The starting design is a 94-residue minibinder that lays its beta sheet against holo-[acyl-carrier-protein] synthase from an unclassified member of the Parcubacteria group.

Target sequence, possibly one domain of the protein: MKSIGIDIVEVKRFRNVPYKKGSVFYSKIFSDAEIKYCLSKDDPYPHFAARFAAKEAVLKCLKSTIYKIKEVEILNDKKGVPFVRLHGRKSLVVSRFLISLSHTKDQAAAIAFLQ

Starting binder: GVVEIEDEDGDISIRIEAFRDDDGKKIAQLEVVYPENGHAATINGYFEAEDEDETGAEVIRKNLDKAAKEIRELVDSPETAEKIIALLKKLVNQ

Here is the predicted structure of the unmutated complex.
């Protein structure tokens, strides 16, 4: 079964809550690996927003309230290409995801395809 | 729990992790990440353990024919599909 999800996120949502070590806000949304990746950037907030958008797009594809946003992890391969990791708690039929992300200083967007 | 393997170039990765679902059943999750047209495609497969003592790799090995069939159906390039299957066989037969 094929599904598509799209999400747009304002960067201000994260810029207005600057990251601090131990943040409950960030730790409820992002894995340690995701935080480390975003913080490696000159301006991390568009990257936080883009990952949040990607997670939301993936959740829209899954049609399930079982997954929490933190259980959808957006990682990068060795060439810097983003991919999805799911931390499953329920059985799923075999799935294949593709994602794409983009951002400006002010907005981030992501699209997810489930095949 | 987690075992993983990459191909020589690091373009294809396979990860197997065992976990328990909400019903307490032991599940092996198979994750395959591979390049496709400038993207990194991710396949997830889930297989139930028959015995509590099985590792994730043992569960996938027992279900290898089903996993290979699904990979061949989902991966557009037959060449890439066969590379993934060969790598998976290597991982589960170590």
């Amino acid at each position: 079964m094929k599904s598509i999800g799209i999400d747009i996120v304002e960067v201000k949502r994260f810029r207005n809550v600057p990251y601090k070590k131990g943040s409950v806000f960030y730790s409820k949304i992002f894995s340690d690996a995701e935080i480390k990746y975003c913080l490696s950037k000159d301006d991390p907030y568009p990257h936080f927003a883009a990952r949040f958008a990607a997670k939301e797009a993936v959740l829209k594809c899954l049609k399930s309230t079982i997954y929490k946003i933190k259980e959808v992890e957006i990682l990068n391969d060795k060439k810097g290409v983003p991919f999805v990791r799911l931390h499953g708690r329920k059985s799923l039929v075999v799935s294949r995801f593709l994602i794409s992300l983009s951002h400006t200083k002010d907005q981030a967007a992501a699209i997810a395809f489930l095949q | 729990g987690v075992v993983e393997i990459e191909d020589e170039d690091g373009d294809i990765s396979i990860r197997i992790e065992a976990f328990r679902d909400d019903d307490g059943k032991k599940i092996a999750q198979l994750e395959v990440v591979y390049p496709e047209n400038g993207h990194a495609a991710t396949i997830n497969g889930y297989f139930e353990a028959e015995d509590e003592d099985e590792t994730g790799a043992e569960v996938i090995r027992k279900n290898l024919d089903k996993a290979a069939k699904e990979i061949r159906e989902l991966v557009d390039s037959p060449e890439t599909a066969e590379k993934i299957i060969a790598l998976l066989k290597k991982l589960v037969n170590q």

All the structures and binding outcomes here come from computation, and none has been measured.

The binder's fourth strand pairs with a target strand, making backbone hydrogen bonds from Thr42 to the target's Phe97 and from Asn44 to its Ser95. Alongside, the binder's Ala40, Val33 and Ala41 rest on the target's Val81, Phe83 and Leu98. The binder's Glu6, Asp11, Asp22, Glu31 and Glu36 form salt bridges with the target's Lys78, Lys79, Lys90, Arg85 and Arg96, respectively. This design is the first baseline. Each new design makes swaps in the baseline and replaces it only if predicted to bind more tightly.

What happens when the binder's Phe19, on the second strand, is changed to Gln? The design is predicted to bind much more weakly. Phe19 lies against the target's loop residues Gly88 and Arg89, whereas Gln makes a hydrogen bond to the Gly88 backbone instead. Glycine leaves the backbone exposed for a flat ring to cover, and a hydrogen bond that must compete with water is probably poor compensation. Phe19 stays.

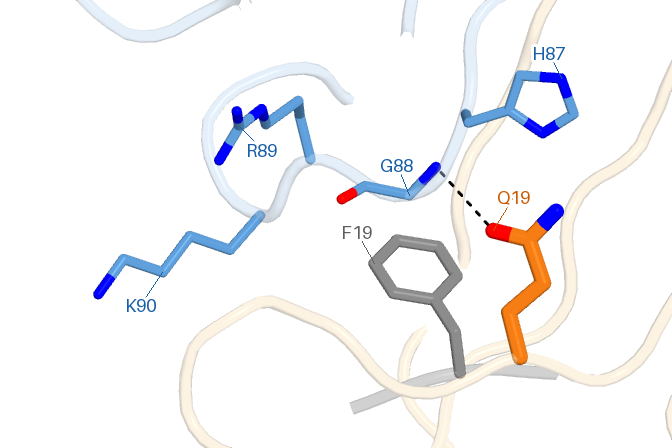
Phe19 to Gln beside the target's Gly88 and Arg89, with the old side chain in gray, the new one in orange and target residues in blue. Throughout, dashed lines are the polar contacts of just the one model drawn; a bond that most other predictions lack is treated as absent in the text.

How does Tyr46 to Trp, on the fourth strand, affect binding? It brings a predicted gain. Tyr46 touches the target's Leu92, while Trp reaches Leu86, Arg89 and Lys90 and hydrogen bonds to the Arg89 backbone. The binder's Asp22 also picks up a salt bridge with that arginine. The broader indole ring seems to suit a loop that offers both leucine and the long carbon chains of basic residues. This design becomes the baseline.

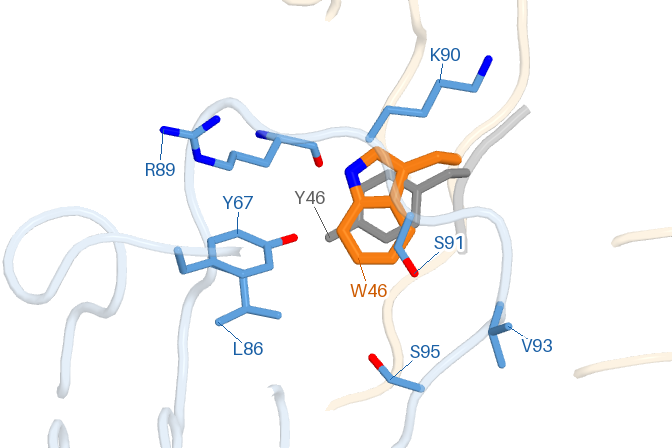
Tyr46 to Trp, with the target's Leu86, Arg89 and Lys90.

What does lengthening Asp21 to Glu on the second strand do? The result is expected to be a far weaker binder. Asp21 only grazes the target's Lys90, and the Glu design cannot be placed reliably on the target. The charge is unchanged, and so slight a contact does not explain the loss. The baseline stands.

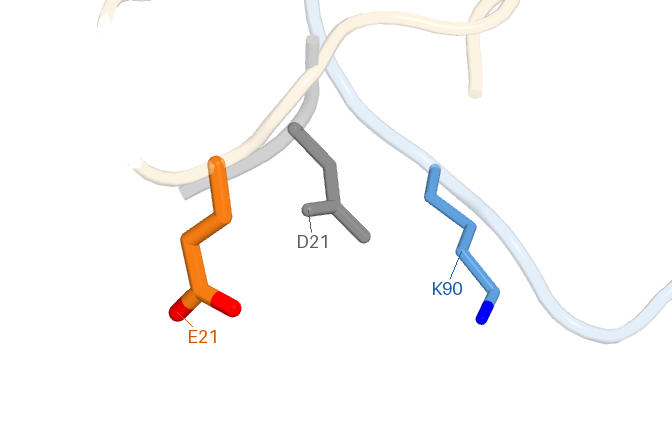
Asp21 to Glu near the target's Lys90, with the variant overlaid on the earlier design's pose.

Suppose Asp21 to Glu comes together with Ile27 to Val on the third strand and Leu74 to Met on the helix? This combination is predicted to bind more tightly. Glu21 now forms a salt bridge with the target's Arg89, while the binder's Asp22 loses its own. Val27 contacts Arg89, where Ile touched Lys90. Met74 keeps leucine's contacts with the target's Val94 and Arg96 and adds a hydrogen bond to Arg96 involving backbone. The binder's Trp46 also shifts from the target's Leu86 toward Gly88 and Val94.

No single swap can take the credit, although the effect of Glu21 evidently depends on its company. All three enter the baseline.

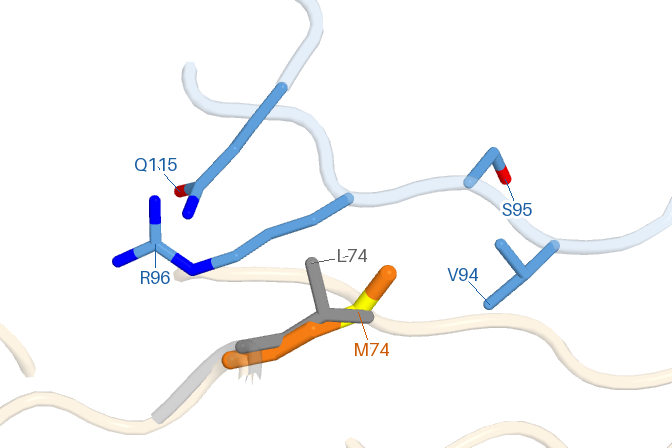
Leu74 to Met beside the target's Val94 and Arg96.

What follows from changing Glu6 to Ser on the first strand? A large loss is predicted. Glu6 lies along the target's Lys78 and forms a salt bridge with it, while the Ser design has no dependable bound arrangement. Serine is short and neutral, so it probably can neither reach the lysine nor balance its charge. Glu6 is retained.

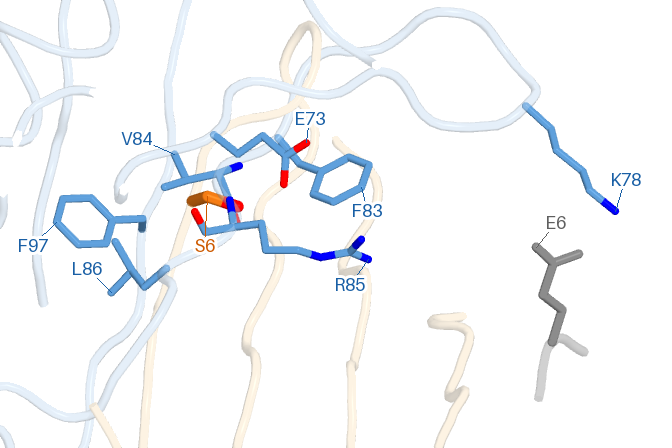
Glu6 to Ser, overlaid on the earlier pose, with target residues including Lys78 and Phe83.

How does the design fare with Glu31 to Tyr on the third strand? The swap is predicted to diminish binding sharply. Glu31 makes a salt bridge with the target's Arg85, and with Tyr the binder's position becomes uncertain. An aromatic ring can stack on arginine, but here it appears to be no substitute for a negative charge. The swap is dropped.

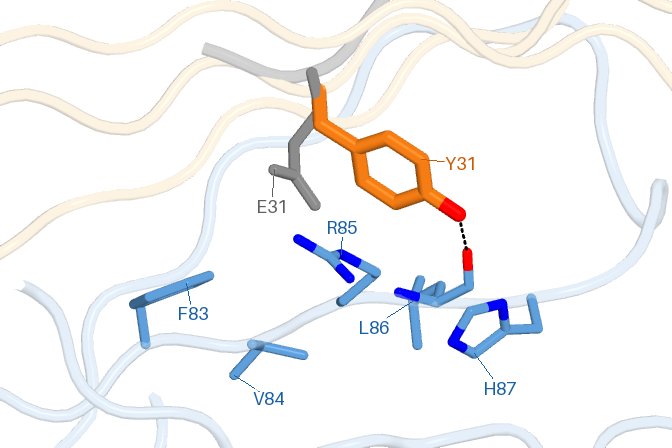
Glu31 to Tyr near the target's Phe83, Val84 and Arg85.

What if Val27 returns to Ile, Asn44 changes to Phe and Trp46 returns to Tyr? The design is expected to be a much weaker binder. In the baseline, Val27 touches the target's Arg89, Asn44 pairs with the Ser95 backbone, and Trp46 spreads across Gly88, Arg89 and Leu92 through Val94. No trustworthy complex emerges after the swaps. Giving up the indole is a plausible cause, given the earlier comparison at position 46, but the other swaps may contribute. None is kept.

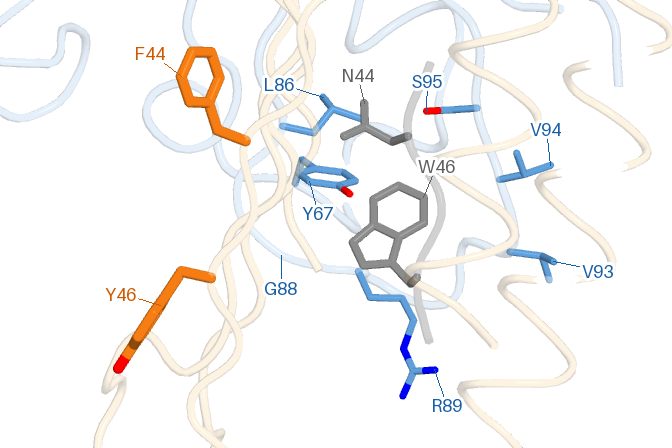
Trp46 to Tyr and Asn44 to Phe, overlaid on the earlier pose, with the target's Leu86, Arg89, Val94 and Ser95.

What comes of combining Glu21 to Asp, Glu31 to Arg and Ala41 to Leu? Binding is predicted to be far weaker. The two glutamates pair with the target's Arg89 and Arg85, and Ala41 sits against its Leu98, but how the new design would dock is unresolved. Asp shortens one acid, Arg puts a positive charge opposite another, and Leu adds bulk to the pairing strand. Any of these could hurt, and the baseline is unchanged.

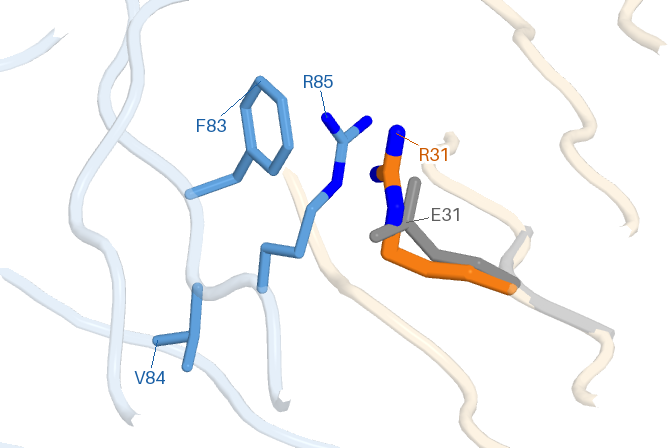
Glu31 to Arg, overlaid on the earlier pose, near the target's Phe83, Val84 and Arg85.

And what of Glu36 to Gln, Ala41 to Pro and Thr42 to Val together? They produce a large predicted loss. The baseline's Glu36 forms a salt bridge with the target's Arg96, Ala41 touches Leu98, and Thr42 hydrogen bonds to the backbones of Val84 and Phe97. The new design finds no convincing placement. Gln removes a charge, Val removes a hydroxyl, and Pro tends to disrupt strands, so there are several possible causes. All three are discarded.

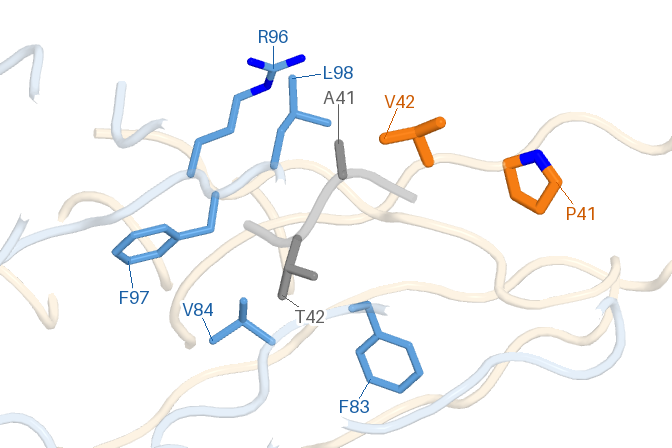
Thr42 to Val and Ala41 to Pro, overlaid on the earlier pose, with the target's Val84, Phe97 and Leu98.

What is the effect of Gly45 to His on the fourth strand? It is predicted to boost binding. Gly45 only brushes the target's Val93, whereas His rests against Val94, and the neighbouring binder residue Trp46 gains a backbone hydrogen bond with Val93. Replacing flexible glycine probably steadies the strand and extends the pairing while supplying a side chain to cover the valine. His45 joins the baseline.

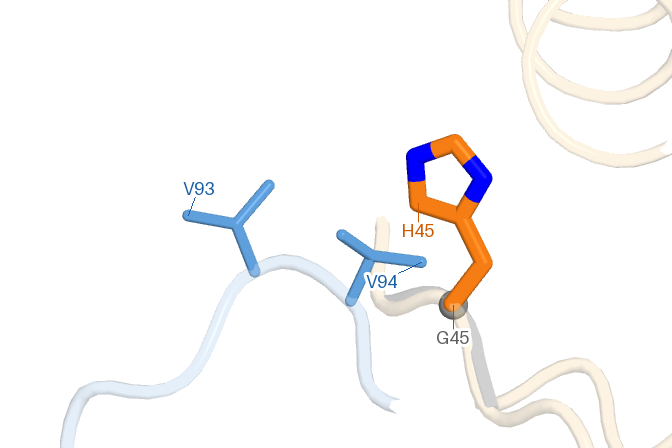
Gly45 to His beside the target's Val93 and Val94.

The binder's second strand carries Arg15, so what happens with Arg15 to Tyr? The design is predicted to bind far more weakly. Arg15 lies against the target's Arg85 despite their like charges, and Tyr keeps the contact without the repulsion. The contacts therefore do not explain the loss, although arginines can stack favourably when an acid such as the binder's Glu31 is nearby. Arg15 remains.

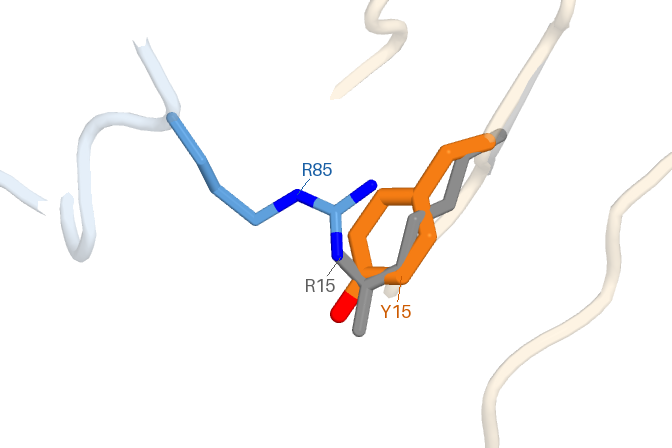
Arg15 to Tyr next to the target's Arg85.

How do Gly10 to Gln, Glu21 to Tyr and Glu36 to Trp work out as a set? They are predicted to diminish binding greatly. Position 10, in a binder loop, has no lasting target contact either way. Tyr21 leans on the target's Arg89 in place of a salt bridge, and Trp36 touches Leu98 instead of pairing with Arg96. The binder's Trp46 also loses its backbone bond with the target's Val93. Trading salt bridges for aromatic contacts is a likely cost, though no swap is isolated, and the set is rejected.

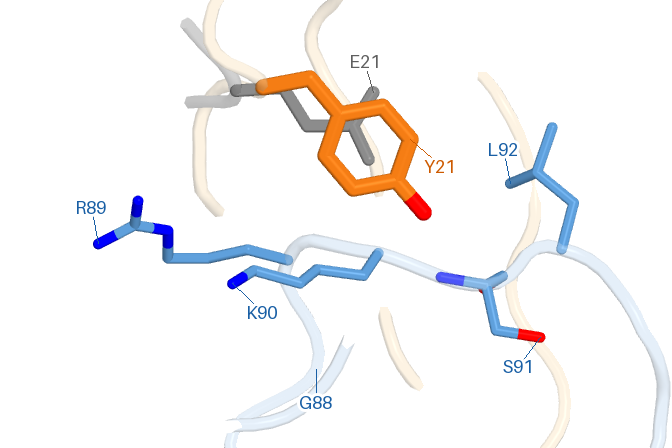
Glu21 to Tyr beside the target's Gly88, Arg89 and Lys90.

What does Gly10 to Phe do on its own? Predicted binding is essentially unchanged. Neither residue holds a steady contact with the target. Nearby, the binder's Glu8 gains a salt bridge with the target's Lys78 and Asp11 settles against its Lys79, without a net benefit. The position seems tolerant of bulk, and the baseline keeps Gly10.

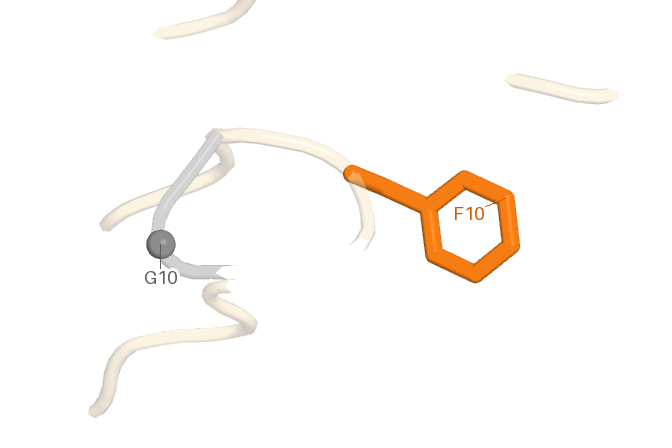
Gly10 to Phe, with the old binder overlaid on the new pose and no target residue near enough to draw.

Where does Ala40 to Val, on the fourth strand, lead? It gives a predicted loss. Both side chains touch the target's Val81, so the larger one finds no new partner. The branched valine may crowd a spot that a methyl group already fills. Ala40 stays.

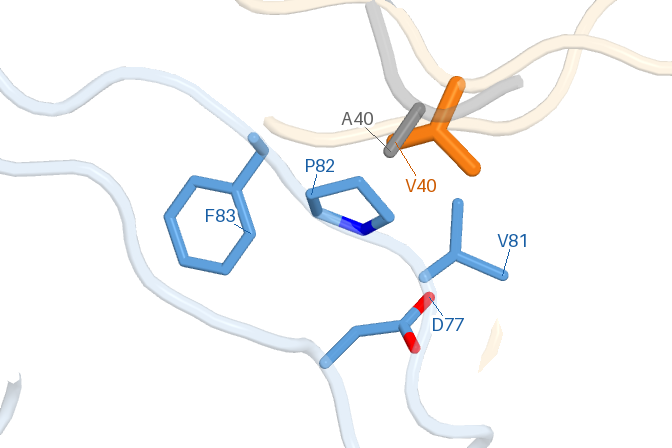
Ala40 to Val, with the target's Asp77, Val81, Pro82 and Phe83.

Back on the second strand, what about Arg15 to Ile? This is expected to be a much weaker binder. Where arginine lies along the target's Arg85, Ile scarcely reaches it. Lost contact may contribute, but it cannot be the whole account of this position, since Tyr kept the contact and also did poorly. The swap is not adopted.

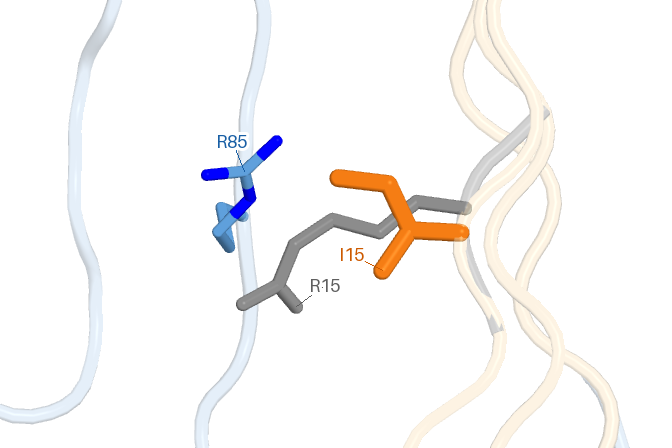
Arg15 to Ile next to the target's Arg85.

How does Arg15 to His compare with the baseline? It is predicted to bind more weakly, though the loss is smaller than with Tyr or Ile. His keeps the contact with the target's Arg85 and removes the clash of like charges. Together these designs suggest that the site prefers a long, polar side chain, which histidine only partly imitates. Arg15 is kept.

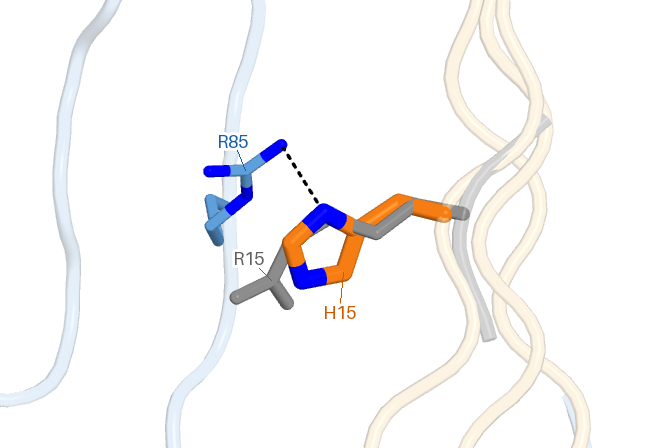
Arg15 to His next to the target's Arg85.

What happens with Glu31 to Ile? The swap brings a large predicted loss. Ile touches the target's Arg85 but cannot form glutamate's salt bridge. The binder's Glu17 pairs with that arginine instead, and its Arg15 no longer lies against it. Every design that replaces Glu31 fares much worse, suggesting that the acid matters at this particular position. The baseline holds.

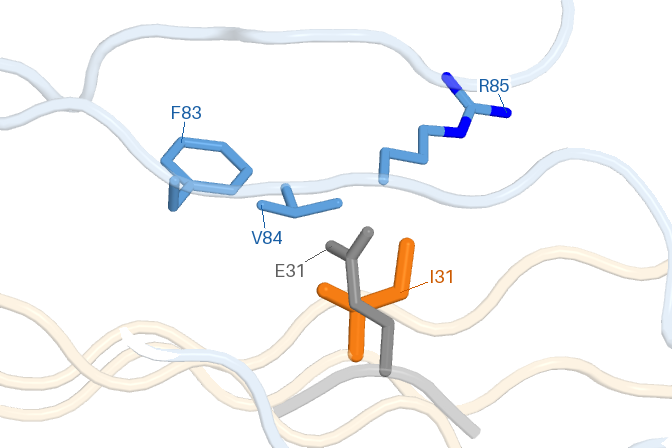
Glu31 to Ile near the target's Phe83, Val84 and Arg85.

What does Asn44 to Phe do without other swaps? The design is expected to be a weaker binder. Phe preserves the backbone bond with the target's Ser95 and adds contacts with Arg85, Leu86 and Phe97. Elsewhere, however, the binder's Glu21 and Val27 lose their interactions with the target's Arg89, and Ala41 leaves its Leu98. The ring may win local contact by nudging the rest of the interface out of place. Asn44 stays.

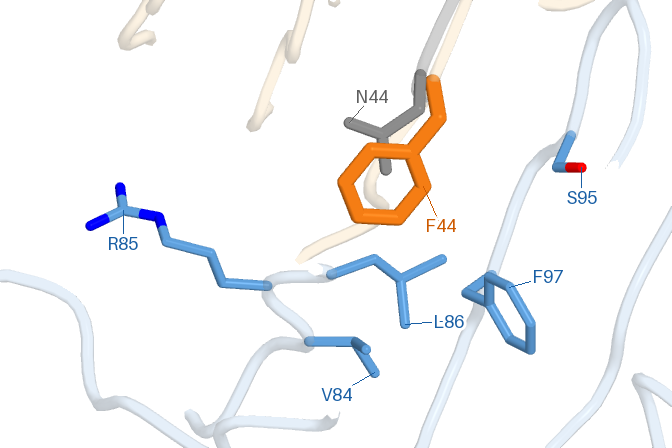
Asn44 to Phe among the target's Arg85, Leu86, Ser95 and Phe97.

The best design overall carries Asp21 to Glu, Ile27 to Val, Gly45 to His, Tyr46 to Trp and Leu74 to Met. It is predicted to bind far more tightly than the starting design, with a confidently modelled interface.

Final binder: GVVEIEDEDGDISIRIEAFREDDGKKVAQLEVVYPENGHAATINHWFEAEDEDETGAEVIRKNLDKAAKEIREMVDSPETAEKIIALLKKLVNQ

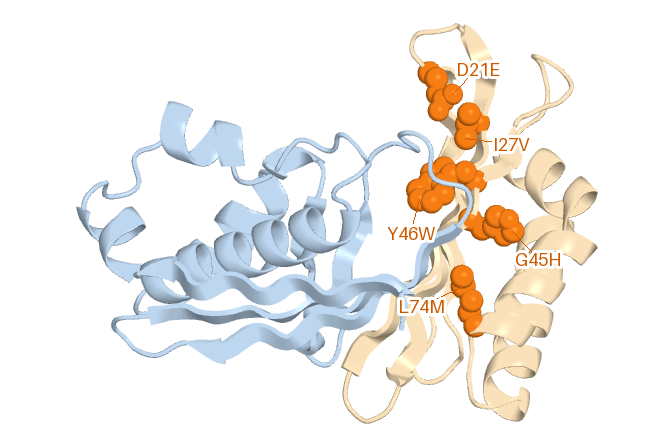
The whole final complex, with the target in pale blue, the binder in pale orange and side chains that differ from the start as orange spheres.

Against this target, the predictions favor a binder strand that pairs with the backbone at the target's Val93, Ser95 and Phe97. That strand does best with a small side chain at position 40, a modest polar one at 44, His rather than Gly at 45 and a broad Trp at 46. The binder's Phe19 covers the target's Gly88, and the combination of Glu21, Val27 and Met74 suits its Arg89, Val94 and Arg96.

The predictions also favor acids opposite the target's basic residues, most clearly the binder's Glu31 facing Arg85, with Arg15 kept beside it. The support for the binder's Glu36 comes only from combined swaps. Its Glu6 is worth keeping too, although the salt bridge to the target's Lys78 is not among the final design's contacts. The changes to avoid are removing these acids, adding bulk at binder positions 40 or 44, and replacing Arg15 merely because it faces a like charge.